Substitutions in a minibinder against a Bacillaceae DUF2507 protein

The target was a DUF2507 domain-containing protein from Bacillaceae, possibly a single domain of it. Its site, formed mainly by helices and loops, mixed aromatic and aliphatic side chains with charged ones.

Target sequence: MMLDIPQISQLSALLLEHVRNKGVPEMELQRAIREENIPFLNEISDDDYHYDELFTYAKRLGENLEKALLEGYTMKFNTKDGLQAWLSLKFGFEEGSDYRTEEEQIKDLVIGESERQSIESALADNWAMETVEERNEKDGQKVILHVSAWFDKPDL

Starting binder, 66 residues: MNEELEVELDFLIRRAEKDPEALDEYFLAAIRLVLSYYRNSGSISEEDARSYIRYLFSEYLKVAKQ

Predicted complex (target, then binder):
């Protein structure tokens, strides 16, 4: 079975989710990305970023931003700080309110099936998600996100 | 060489240049990023990690001197 969704850098994902979080109609955002409409993107981001950087970095990395926006994406590599920003932008989850952190872990996050599927598909291979308490559809699941031990194993 | 890491470092350095009041925060984030790439999956070698850290400290000093 082949996965067909694009892989993009964490930075590209954060910049895309930042403008998506501004509430612009999805079709307008898709057009702006396809046409590389930097002035429009800068304006809707409230000038927090210069979106020429998004396209410059994506071209350097060979990333298809339009496809990532349309079909979803998997991030190539994650850090705890990047995941916290991503969770905030995509779902509005915040440390202290929705989860707590420890070294290389995001704990006590309670999510529904839709959020779980989104996180599972987008999370980079250097991180993993485990269900620590299964509840029900109404109450969601409690999960932990953590650096994957399998990627840190040394060669024998 | 890791192109994803270099792009992310460039982004953080450019942010630090535009916002010197958060200089330490940006460079600490950059250092953590290098260490994450080194510790997780071995995406960069120890030699590369040392090189990136030296580069980051040099850039930090340039911005801090402003």

All structures and outcomes here were computed, and none was confirmed by experiment. Each variant was built from, and compared with, the best design so far, called the reference. Substitutions were always in the binder.

Glu8→Arg reversed the charge of a first-helix residue that grazed target Gln10 and Leu11. The predicted affinity trailed that of the reference by a wide margin. No reliable binding pose emerged, and the faint original contacts did not explain such a loss.

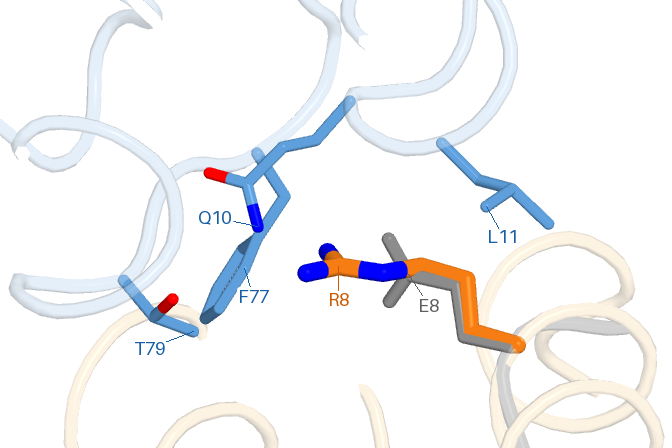
Glu8→Arg overlaid on the reference pose, with the old side chain gray, the new one orange, and target residues including Gln10 and Leu11 blue. Dashes in these pictures mark polar contacts in a single prediction; the text follows the consensus of the predictions, so the two can differ.

Glu8→Asp kept the charge beside the same target residues but shortened the side chain. In the model it seemed to disfavor complex formation, though less than arginine, and the pose was again uncertain. Both charge and reach may have mattered, or aspartate may have suited the helix poorly.

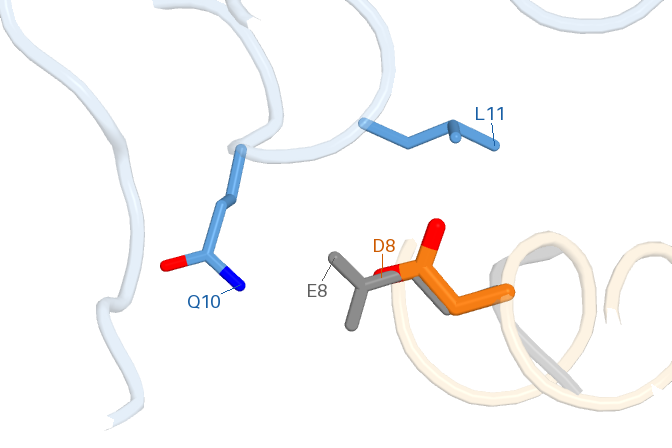
Glu8→Asp overlaid on the reference pose, near target Gln10 and Leu11.

Arg32→Ile and Leu33→Tyr came together in the second helix, where the arginine formed a salt bridge with target Asp81 and the leucine brushed target Thr79. The binder was predicted to bind much worse and had no dependable pose. The lost charge or the added bulk could have been responsible.

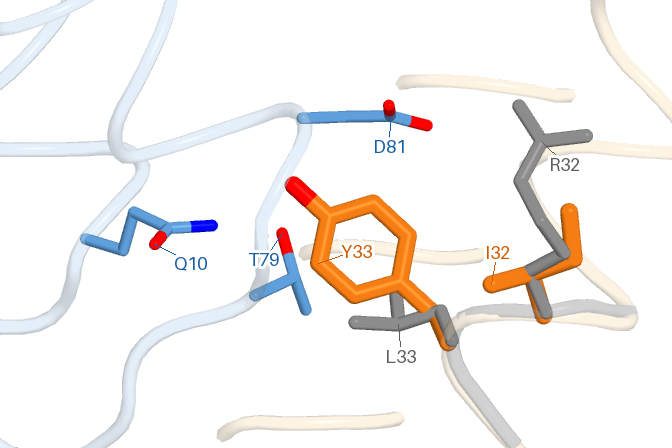
Arg32→Ile and Leu33→Tyr overlaid on the reference pose, near target Gln10, Thr79 and Asp81.

Glu6→Ile and Val7→Asp replaced a salt bridge partner of target Arg60 and a valine resting against target Tyr57, Arg60 and Leu61. The computed affinity fell far below that of the reference, with no trustworthy pose. The pair removed an ion pair and put charge on a largely nonpolar patch, either of which was plausibly costly.

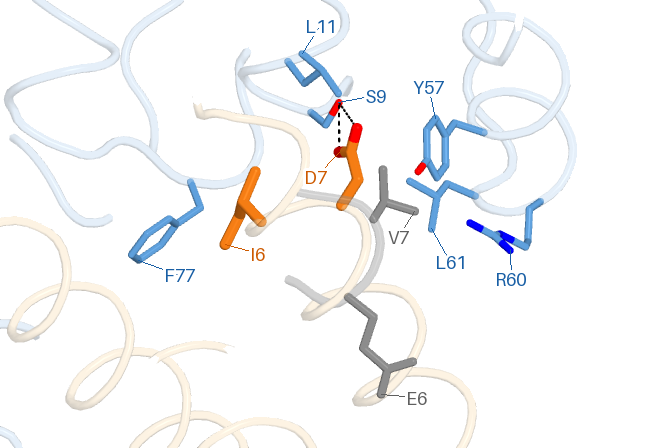
Glu6→Ile and Val7→Asp, with target Tyr57, Arg60 and Leu61.

Glu6→Gln neutralized the residue paired with target Arg60 while preserving its size. This was predicted to disfavor complex formation strongly, and the binder could not be placed with confidence. Since the shape hardly changed, the negative charge was probably what counted.

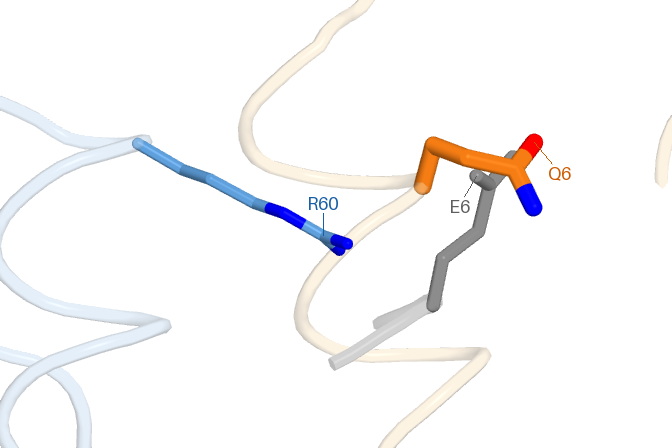
Glu6→Gln, with target Arg60.

Phe11→Tyr added a hydroxyl to a first-helix ring lying against target Leu11, Leu15, Tyr49 and Tyr57. The binder ended up binding much better in the prediction, and this variant became the reference. The tyrosine kept both leucines and Tyr57, traded Tyr49 for target His50, and hydrogen bonded to the His50 backbone. A backbone hydrogen bond also linked it to Tyr57. Binder Arg15 gained contact with His50, and binder Lys18 formed a salt bridge with target Asp52. The hydroxyl likely anchored the ring to this loop without sacrificing hydrophobic packing.

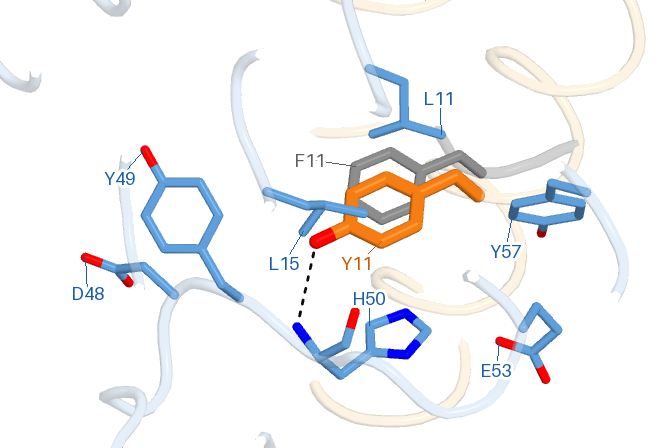
Phe11→Tyr, with target Leu11, Leu15, Tyr49, His50 and Tyr57.

Tyr37→Leu removed a second-helix ring that leaned on target Phe77. The modelled affinity trailed that of the reference. Leucine nevertheless touched target Phe77 and Thr79, while binder Glu8 gained a hydrogen bond to target Gln10 and binder Asn40 reached target Glu104. These added contacts did not explain the decline, but a broad ring may have suited Phe77 better.

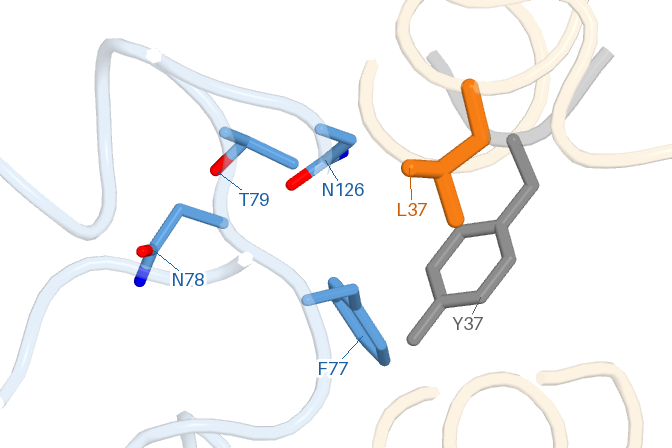
Tyr37→Leu, with target Phe77 and Thr79.

Asp10→Met and Arg14→Lys altered two first-helix residues, the aspartate hydrogen bonded to target Tyr57 and the arginine paired with target Glu53. Together they seemed to disfavor the modelled complex heavily, leaving no reliable pose. Methionine lacks the carboxylate and lysine offers fewer hydrogen bonding options than arginine, but their effects could not be separated.

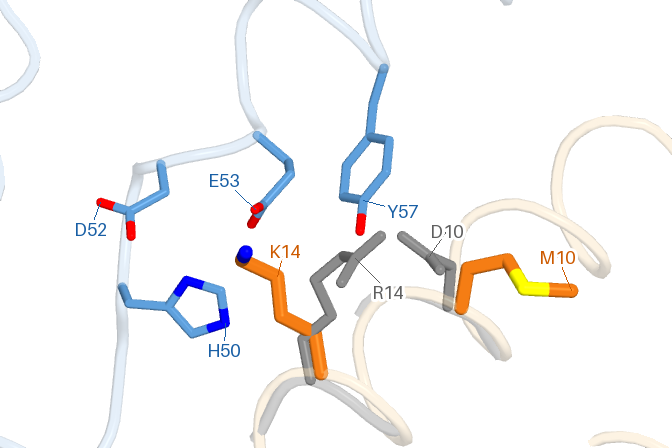
Asp10→Met and Arg14→Lys overlaid on the reference pose, near target Glu53 and Tyr57.

Tyr37→His put a smaller, more polar ring in place of the one against target Phe77. The binder was expected to bind much worse, and its placement was uncertain. Aromatic character alone seemed insufficient, and the steeper loss than with leucine suggested a need for nonpolar surface.

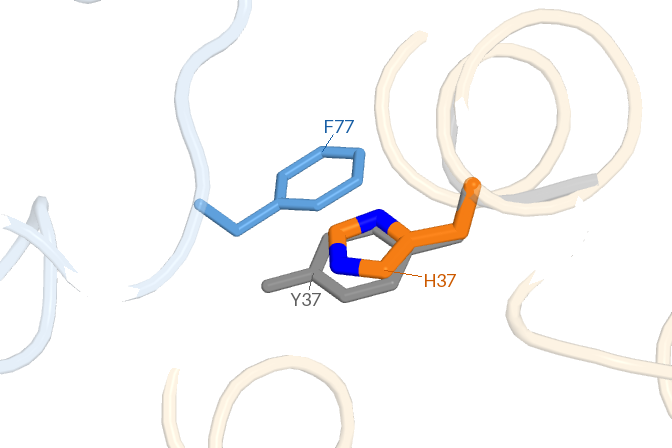
Tyr37→His overlaid on the reference pose, near target Phe77.

Arg14→His and Tyr37→Phe changed the partners of target Glu53 and Phe77, respectively. The predicted affinity lay far behind that of the reference, without a credible pose. Short and mostly neutral, histidine would struggle to keep the salt bridge, although the missing tyrosine hydroxyl might also have contributed.

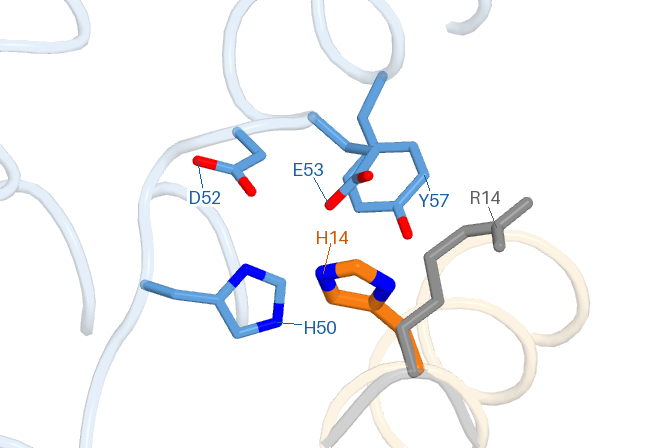
Arg14→His overlaid on the reference pose, near target His50, Asp52 and Glu53.

Tyr11→Lys and Lys18→Arg replaced the ring seated among target Leu11, Leu15, His50 and Tyr57, and the partner of target Asp52. The pair was computed to disfavor complex formation sharply, and no pose was dependable. Exchanging the ring for a charge beside two leucines was the likelier cause, though it was not isolated.

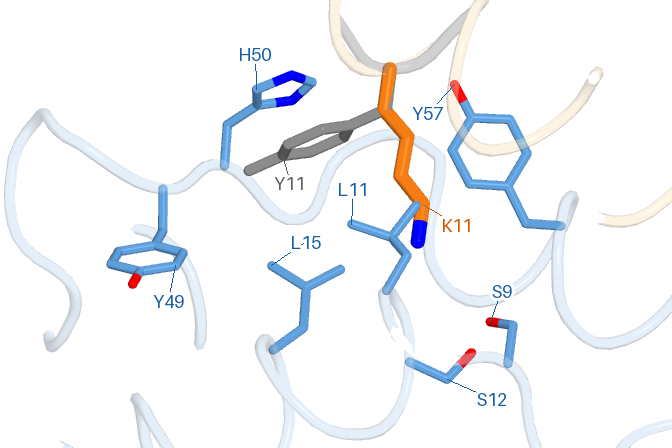
Tyr11→Lys overlaid on the reference pose, near target Leu11, Leu15, His50 and Tyr57.

Glu8→Leu and Ile31→Val changed a glutamate that now lay against target Leu11 and a second-helix residue with no lasting target contact. The binder came out binding much worse in the model, with its pose unresolved. This fitted a preference for glutamate at position 8, but valine could also have loosened the binder's own packing.

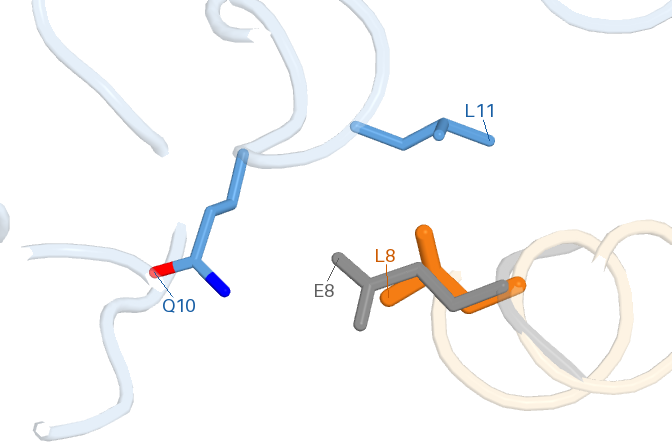
Glu8→Leu overlaid on the reference pose, near target Gln10 and Leu11.

Asp10→Thr and Lys18→Arg altered the hydrogen bond partner of target Tyr57 and the salt bridge partner of target Asp52. The expected affinity trailed that of the reference. Arginine kept the bridge and added contact with target His50, whereas threonine only skimmed Tyr57, and binder Tyr11 lost its backbone hydrogen bond to that residue. The weakened hold on Tyr57 was the more plausible cause.

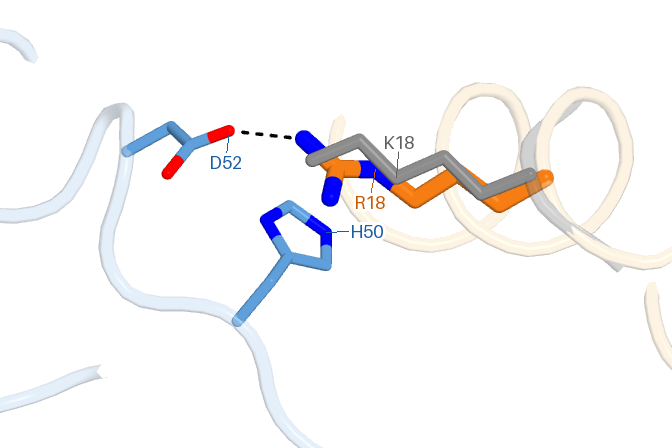
Lys18→Arg, with target His50 and Asp52.

Asp10→Glu and Tyr11→Phe lengthened the acid beside target Tyr57 and removed the hydroxyl from the ring bonded to target His50. They seemed to disfavor the predicted complex. Phenylalanine kept the packing but neither hydrogen bond. Glutamate gave up its hydrogen bond to Tyr57 and paired with target Arg60, which lost contact with binder Glu6 and Val7. Both substitutions may have contributed.

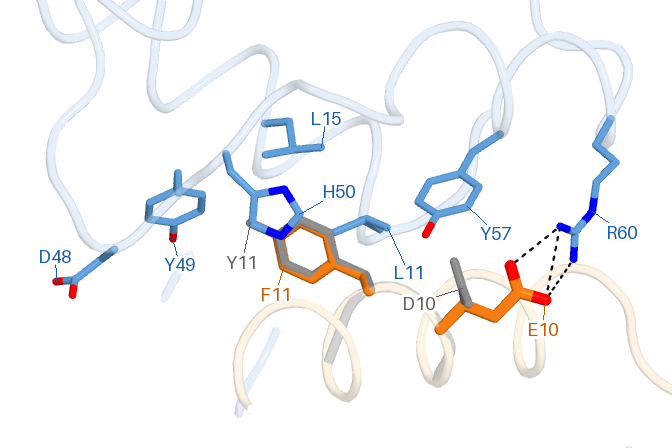
Asp10→Glu and Tyr11→Phe, with target His50, Tyr57 and Arg60.

Ala29→Ile and Ser36→Asp came together in the second helix, where the alanine had no persistent target contact and the serine grazed target Phe77 and Thr79. The binder was predicted to bind better, and both were carried into the new reference. Aspartate settled against Phe77 and Thr79 despite the like charge of target Glu104 nearby, while isoleucine still made no steady contact. Closer packing at position 36 or a firmer binder fold could have explained the gain.

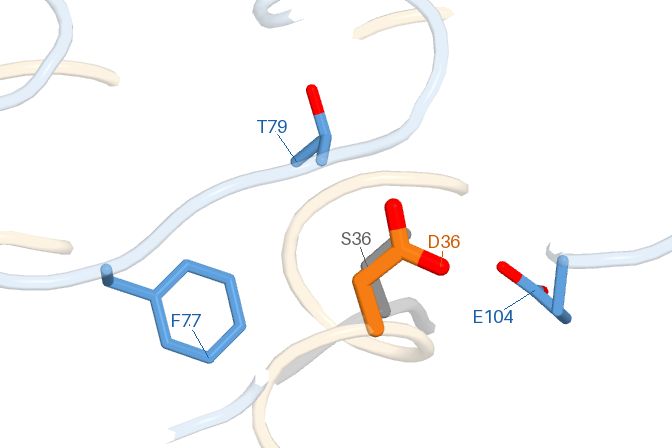
Ser36→Asp, with target Phe77, Thr79 and Glu104.

Asp10→Glu, now alone, extended the side chain hydrogen bonded to target Tyr57. The computed affinity trailed that of the reference. Glutamate still lay against Tyr57 but again exchanged the hydrogen bond for a salt bridge with target Arg60. Aspartate's shorter reach apparently fitted Tyr57 better, consistent with every replacement tried here.

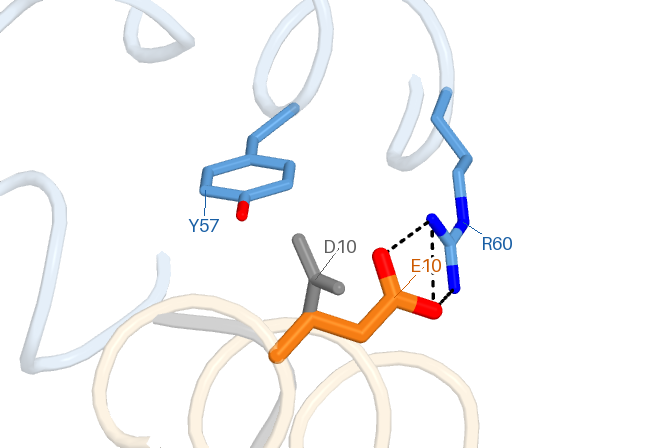
Asp10→Glu, with target Tyr57 and Arg60.

Glu4→Met replaced a first-helix residue that touched target Leu61 and formed a salt bridge with target Lys76. It seemed to leave complex formation essentially unaffected in the model and was not kept. Methionine lost the bridge but contacted target Ser9, Leu61, Lys76 and Phe77. Among other shifts, binder Glu3 reached Leu61 and binder Asp36 left Phe77. Broader packing may have offset the lost charge.

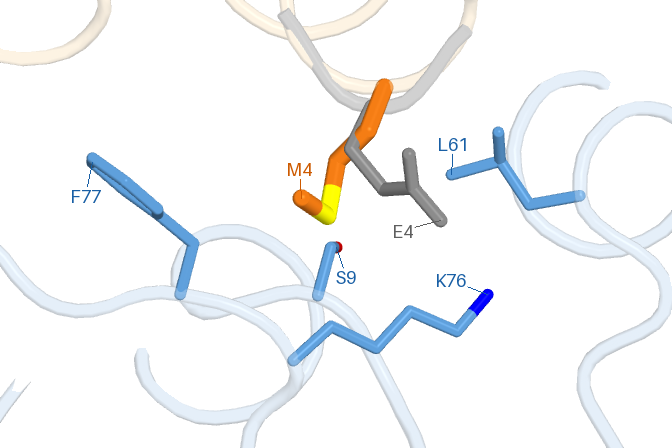
Glu4→Met, with target Ser9, Leu61, Lys76 and Phe77.

Tyr37→Val exchanged the ring on target Phe77 for a short, branched side chain. The binder ended up with weaker predicted binding. Valine still touched Phe77, but binder Asp36 no longer did. As with leucine, a smaller aliphatic group seemed an incomplete substitute for tyrosine.

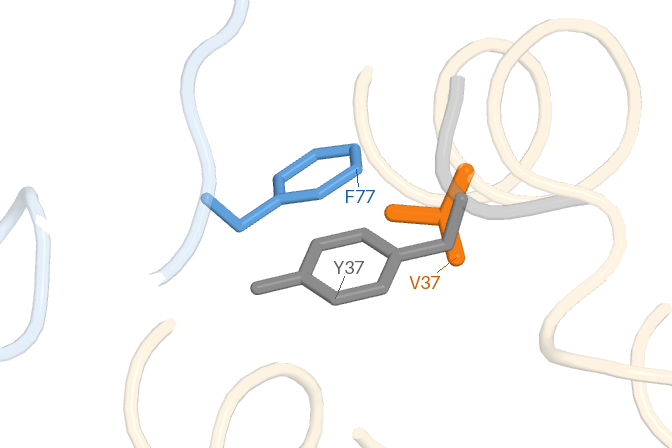
Tyr37→Val, with target Phe77.

The best design carried Phe11→Tyr, Ala29→Ile and Ser36→Asp. Its interface was modelled with confidence, and it was predicted to bind much better than the starting binder.

Best sequence: MNEELEVELDYLIRRAEKDPEALDEYFLIAIRLVLDYYRNSGSISEEDARSYIRYLFSEYLKVAKQ

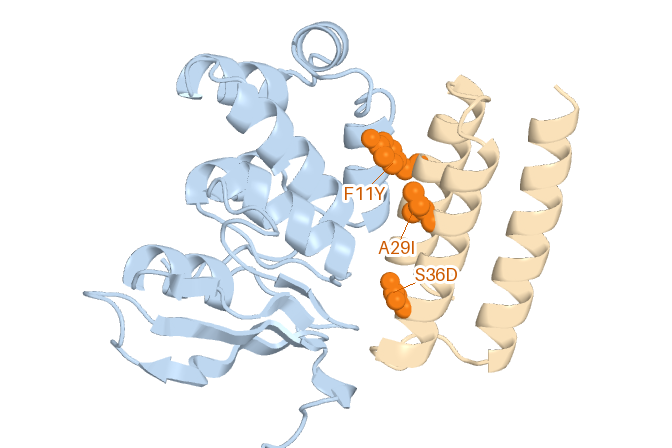
The final complex, with the target pale blue, the binder pale orange, and side chains that differ from the start as orange spheres.

On the binder's first helix, the predictions favored tyrosine at position 11, packed against target Leu11, Leu15 and Tyr57 and hydrogen bonded to the target His50 backbone. Around it they favored a short acid at 10 for Tyr57, a negative charge at 6 for target Arg60, and glutamate at 8. Binder Val7 on the nonpolar patch and Arg14 opposite target Glu53 looked worth keeping, although both were changed only in pairs. Position 4 accepted glutamate or methionine.

On the second helix, they favored tyrosine at 37 against target Phe77, with binder Ile29 and Asp36 supported only as a pair. They weighed against neutralizing position 6, lengthening 10, shrinking 37, or placing charge at 7 or 11, the last inferred from paired substitutions. An added contact or salt bridge was not in itself a sign of better predicted binding.